# Design review of a minibinder against a dinitrogenase iron-molybdenum cofactor biosynthesis domain-containing protein

The target is a dinitrogenase iron-molybdenum cofactor biosynthesis domain-containing protein.

Target sequence: MRMAIASEGKDSNSDISSAAARAPYFLIYEDKKLVETMKNPFAIGGGGAGWSVAHIMAKNKVDLFIAGKLGENLESALNGKNIAFREENGKKVSDILEEL

Starting binder sequence: MRRSRRIRRLRRRLRRIRRRLRRRGRLPGFDPDAYKDYTVEDVKEWADVLLDEDLIRRLSPNSLVNVARVLADDDDEEGAEIAERILRVLERML

This is the structural model for those sequences.
């Protein structure tokens, strides 16, 4: 299972980001192993990133997307690509990995 | 030569487009240093999005200008192709 986590930083000690499609990073895990750290070029500069983020998650074969908060556009885009999502507020990335 | 003629031309086009967009109020809160820590490789991981005109039209001009600036700061052939695509989209916004 491939899981993408919206993150404020580059590693599992980072806070899960509530900026949704504008999170600074997306960390991609496969079976609790970090396989990709993606720096988000749309984190700065305004809205409109939801469809682009969902597209790249589908390209990376993400099964589950986790963020502290999801925007309406990102939710709609993830649903359209059959990617599951969860909101996990006030946690670190490592907290999610331990709960699996 | 660190930068090719292609890249120097792209940088000149981008500066002109940025000035035009700013004069039209299309770059509110633009921060030229916001992407100082981004590399061409960081941006190229998103090439599938950046080569899709329908997707990049949904992105803010601020994001597009900054992404193009990152790509134009390195003499990378794939990066230059992406930057040229972004510039065409930005030019249609003028």
């Amino acid at each position: 299972m491939r899981m993408a986590i919206a993150s404020e930083g580059k590693d599992s000690n980072s806070d899960i980001s509530s900026a949704a499609a504008r999170a600074p990073y997306f960390l991609i895990y496969e079976d609790k192993k970090l396989v990709e750290t993606m720096k988000n070029p749309f984190a700065i500069g305004g809205g409109g990133a939801g469809w682009s983020v969902a597209h790249i998650m589908a390209k990376n074969k993400v099964d589950l997307f986790i963020a502290g908060k999801l925007g309406e556009n990102l939710e709609s885009a993830l649903n359209g690509k059959n990617i599951a999502f969860r909101e996990e507020n006030g946690k670190k990335v490592s907290d999610i990995l331990e709960e699996l | 030569m660190r930068r090719s003629r292609r890249i120097r031309r792209l940088r000149r086009r981008l500066r002109r487009i940025r000035r035009r967009l700013r004069r039209r109020g299309r770059l509110p809160g633009f921060d030229p240093d916001a992407y100082k820590d981004y590399t061409v490789e960081d941006v190229k991981e998103w090439a599938d999005v950046l080569l899709d005109e329908d997707l990049i039209r949904r992105l803010s001009p601020n994001s597009l200008v900054n992404v193009a600036r990152v790509l134009a700061d390195d003499d990378d052939e794939e990066g230059a192709e992406i930057a040229e695509r972004i510039l065409r989209v930005l030019e249609r916004m003028l």

Every structure and binding outcome here comes from prediction, and none has been measured.

Trial 1. The swap L55A shortens a leucine in binder helix 4 that rests against target W51 and H55. In its presence, predicted binding appears diminished. The alanine still reaches W51 but loses H55, which suggests that spanning both rings takes a longer side chain. The starting design remains the template, the design on which new swaps are made.

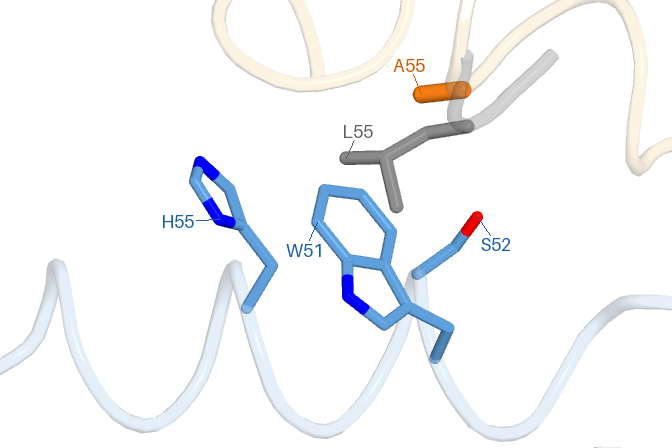
L55A beside target W51, S52 and H55, with the old side chain in gray, the new one in orange and target residues in blue. In every panel, a dashed line is a polar contact in that particular model; the text counts only contacts that most of the models share.

Trial 2. Y35W, L55Y, R58L and L59F come together. Binder Y35 lies against target P41 and I44 and hydrogen bonds to their backbones. Binder L55 touches target W51 and H55, R58 touches target W51, and L59 touches target F42 and A49. Compared with the template, this binder shows a large loss of predicted affinity. No reliable bound arrangement emerges. Three enlarged side chains may crowd the interface, but no single swap can be blamed.

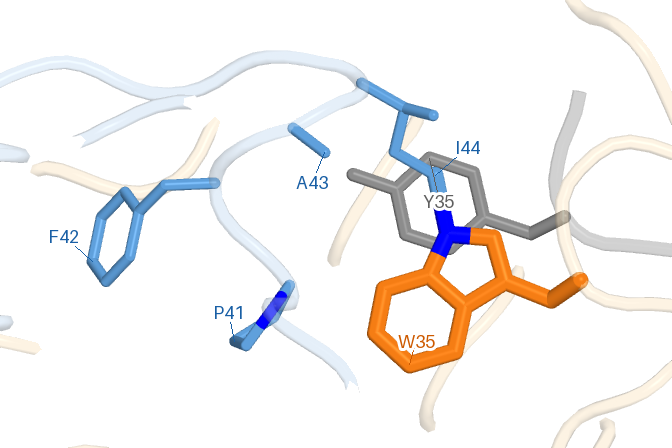
Y35W with target P41, F42, A43 and I44.

Trial 3. R58N replaces the helix 4 arginine that lies against target W51. Think of it as a downgrade to predicted binding. The asparagine leaves W51 and only grazes target G47 and G48, probably because it is too short to lie along the indole ring.

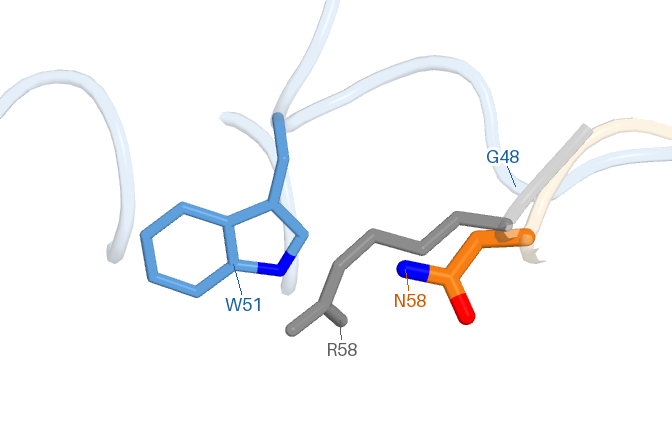
R58N with target G48 and W51.

Trial 4. N62E puts an acid in binder helix 5, where the asparagine sits against target G45. With this swap, modelled binding appears enhanced. The glutamate touches the same glycine, so the contacts do not explain the gain. N62E joins the template.

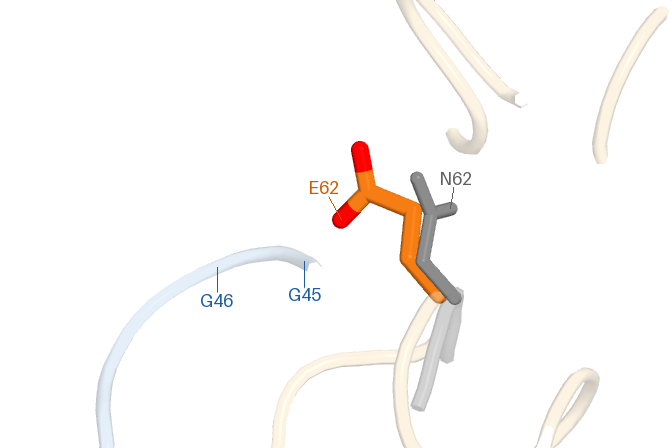
N62E with target G45 and G46.

Trial 5. This trial combines A34F, D37E, D48I and E62F. In binder helix 2, A34 touches target I44, and the D37 backbone hydrogen bonds to target K39. D48 in helix 3 forms a salt bridge with target K59, and E62 meets target G45. Against the template, the variant shows a steep drop in computed affinity. It cannot be placed on the target with confidence. Adding three bulky hydrophobic groups while removing two charges may be responsible, though the effects cannot be separated.

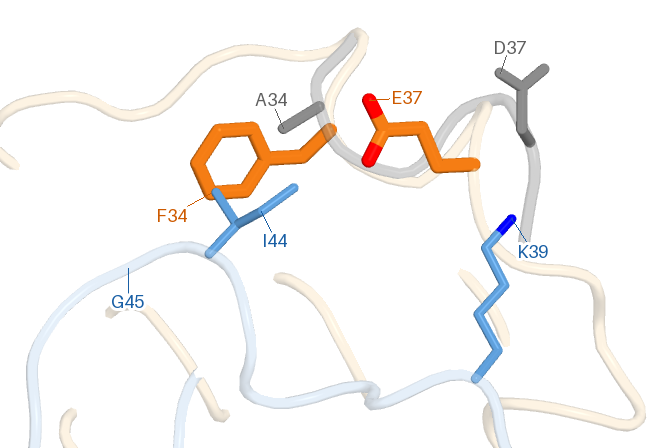
A34F and D37E, laid onto the earlier design's pose, with target K39, I44 and G45.

Trial 6. N66H changes a helix 5 asparagine that has no lasting contact with the target. Think of it as a major downgrade to this template's predicted binding. The histidine finds no stable partner either. Elsewhere, binder D42 gains a salt bridge to target K39, and binder Y38 comes away from target P41. The effect may be indirect, through a shift in how the binder sits.

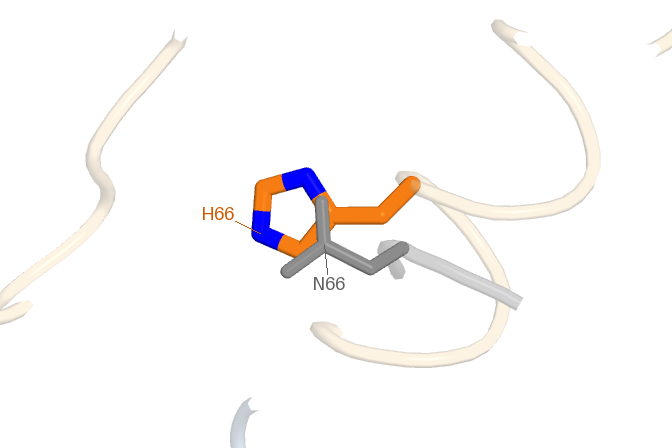
N66H, with no target residue close enough to be drawn.

Trial 7. D48R reverses the charge of the binder aspartate paired with target K59. In its presence, predicted binding appears greatly diminished. The arginine holds no consistent contact, plausibly because the lysine repels it. Binder W46 loses its hydrogen bond to the target K39 backbone, while binder V49 and L59 leave target F42 and A49, respectively. New contacts from binder V43, L50 and E53 to target P41, S52 and H55 apparently do not compensate.

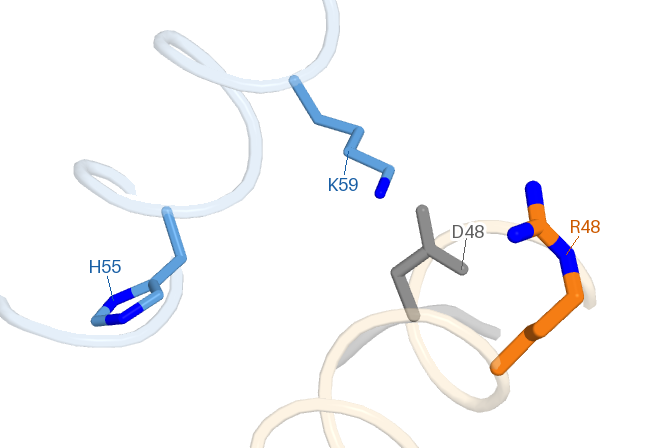
D48R with target H55 and K59.

Trial 8. R58K exchanges the arginine on target W51 for another long, basic residue. In comparison to the template, the binder shows essentially no change in predicted affinity. The lysine also lies against W51, suggesting that either flexible chain can cover the ring. The template keeps R58.

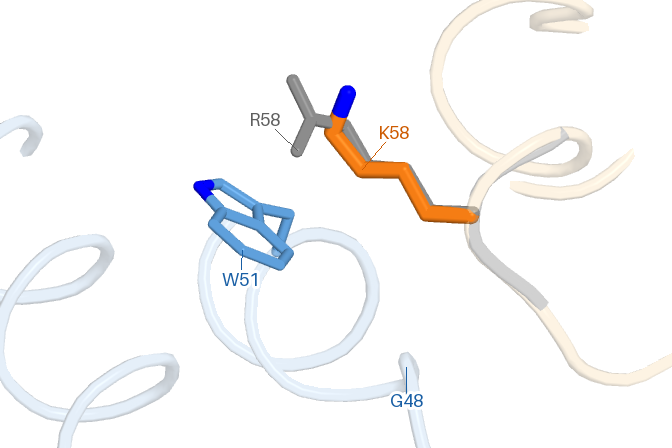
R58K with target G48 and W51.

Trial 9. L59I alters the binder loop leucine that touches target F42 and A49. On this template, it amounts to a large downgrade to modelled binding. The isoleucine keeps F42 but loses A49. Branching closer to the backbone may fit less well with the surrounding binder residues as they stand.

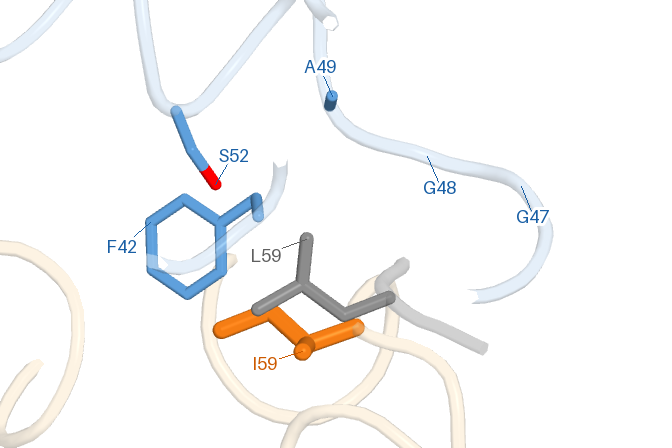
L59I with target F42, G47, G48, A49 and S52.

Trial 10. L55E, R58Q, L59F and S60N cover helix 4 and the loop after it. Between them, binder L55, R58 and L59 touch target W51, H55, F42 and A49, while binder S60 sits on target G46 and hydrogen bonds to its backbone. With these swaps, computed binding appears much weaker. E55 only brushes target W51 and S52, Q58 keeps W51, and F59 meets target F42 and S52. Binder N60 stays on G46 without the hydrogen bond. Losing that bond and the hydrophobic cover at binder position 55 could both contribute.

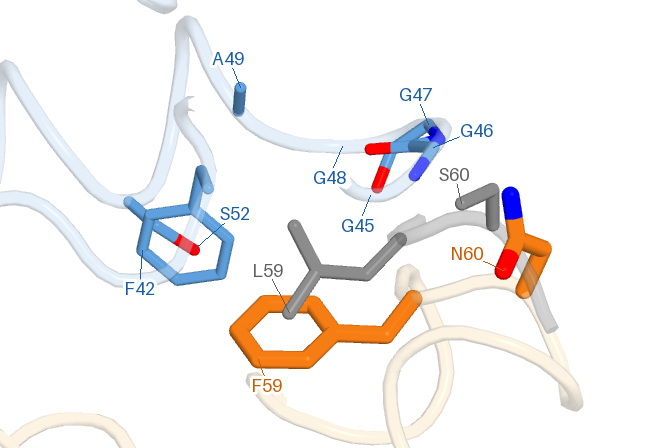
L59F and S60N with target F42, G45 through A49, and S52.

Trial 11. Y35A removes the helix 2 ring that touches target P41 and I44, along with its hydrogen bonds to their backbones. Relative to the template, predicted affinity is about the same. The alanine scarcely reaches I44, and binder S63 loses its bond to that residue's backbone. However, binder Y38 and N66 close in on I44, with N66 supplying a new bond to its backbone. These neighbors seem to cover for the tyrosine. The swap is not carried forward.

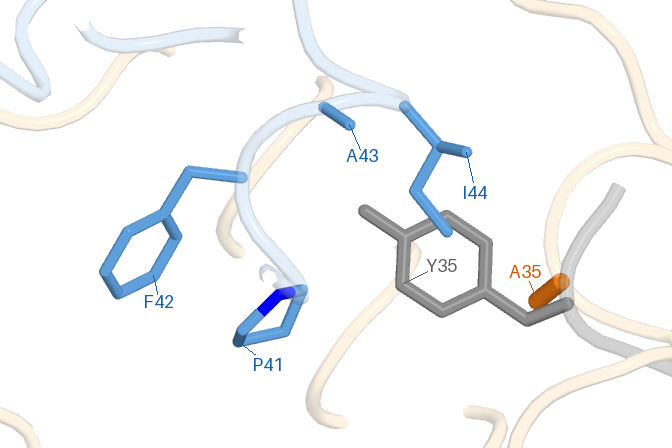
Y35A with target P41, F42, A43 and I44.

Trial 12. F30L, D48S, L59I and N66H are made together. Binder F30, in a loop, and N66 have no regular target partner, while D48 pairs with target K59 and L59 touches target F42 and A49. Think of the set as an upgrade to predicted binding. L30 grazes target G45, S48 hydrogen bonds to target H55 while still touching K59, and I59 holds F42. H66 now rests on target P41 and I44. Binder V67 gains P41 and F42, and Y38 gains I44, as Y35 gives up P41 and both hydrogen bonds. L59I and N66H each fare badly alone, so the gain likely depends on the combination, perhaps through helix 5 settling onto the target. All four swaps enter the template.

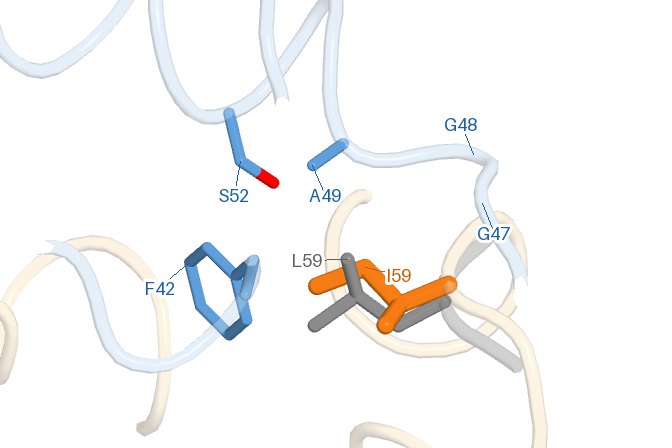
L59I with target F42, G47, G48, A49 and S52.

Trial 13. The swaps are A34G, E45V, E62D and S63M. Binder A34 lightly touches target I44, E45 sits near the like charge of target E36, E62 rests on target G45, and S63 hydrogen bonds to the backbone of target I44 and G46. In their presence, predicted binding appears sharply diminished. No dependable complex forms in the model. Methionine cannot replace the serine's hydrogen bonds and glycine may loosen helix 2, which could mask any benefit from easing the charge repulsion.

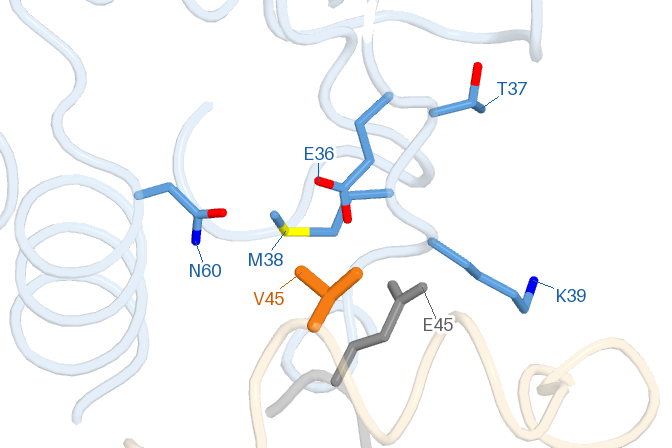
E45V with target E36, T37, M38, K39 and N60.

Trial 14. R58Y puts an aromatic ring in place of the arginine on target W51. Compared with the template, the binder shows a large loss of expected affinity. Its position on the target becomes uncertain. A rigid ring may be unable to follow the tryptophan surface as arginine and lysine do.

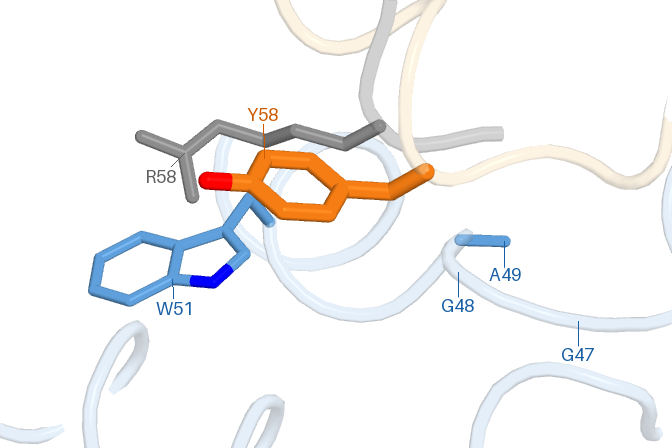
R58Y, laid onto the earlier design's pose, with target G47, G48, A49 and W51.

Trial 15. D42T replaces the helix 3 aspartate that lies against target K39. Think of it as a severe downgrade to computed binding. The modelled complex is too uncertain to give new contacts. The loss of a negative charge beside the lysine is a plausible cause, as is threonine's weak preference for helices.

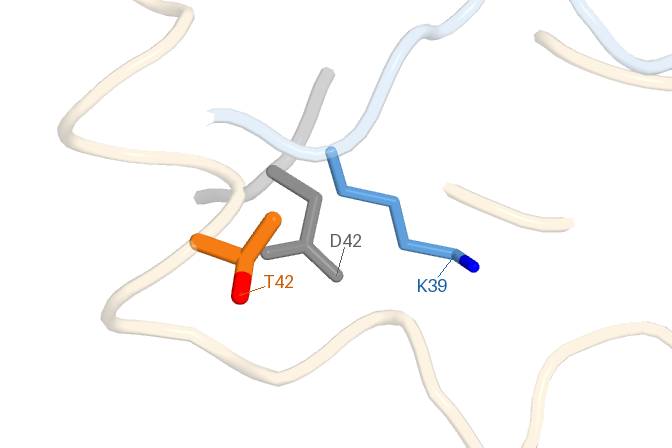
D42T with target K39.

Trial 16. L50A trims the helix 3 leucine that touches target F42. With this swap, predicted binding appears far weaker. The binder has no convincing placement, possibly because alanine leaves a gap in the hydrophobic cluster around F42.

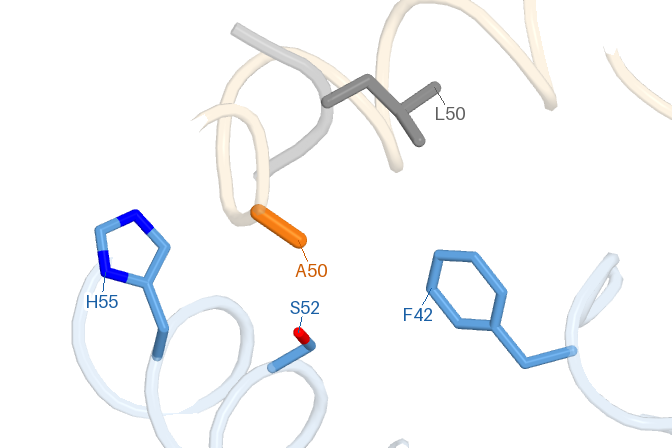
L50A, laid onto the earlier design's pose, with target F42, S52 and H55.

The best design overall is the template from trial 12, which carries F30L, D48S, L59I, N62E and N66H. It is predicted to bind far better than the starting design, and its interface is modelled with confidence.

Final binder sequence: MRRSRRIRRLRRRLRRIRRRLRRRGRLPGLDPDAYKDYTVEDVKEWASVLLDEDLIRRISPESLVHVARVLADDDDEEGAEIAERILRVLERML

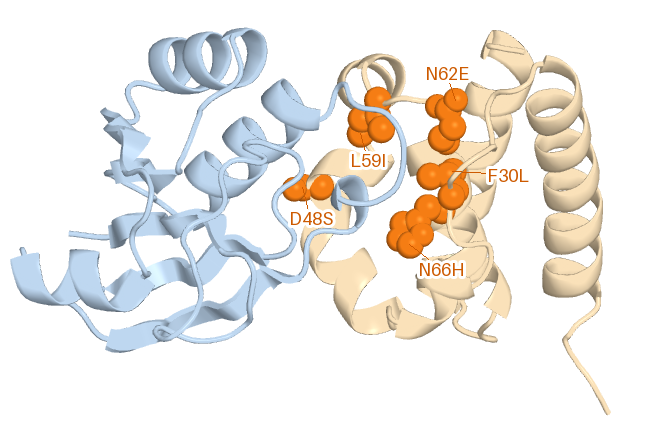
The final complex, with the target in pale blue, the binder in pale orange and the side chains that differ from the start as orange spheres.

The predictions favor a hydrophobic center around target P41 and F42, supplied by binder W46, V49, L50, I59 and V67 and flanked by Y38 and H66. W46 reaches the most widely, although no trial tests it. Along the target helix, they favor a leucine at binder position 55 to span W51 and H55, and a long, flexible arginine or lysine at 58 against W51.

Among the binder's polar positions, the predictions favor aspartate at 42 beside target K39 and glutamate at 62 beside target G45. Serines at 60 and 63 bond to the backbone of the target's glycine-rich loop, though neither is tested alone. Serine at 48, isoleucine at 59 and histidine at 66 are favored as a set with leucine at 30, and are best transferred together. The tyrosine at 35 appears dispensable.

The predictions argue against alanine at binder positions 50 or 55, a short or aromatic residue at 58, threonine at 42, and arginine at 48 facing target K59.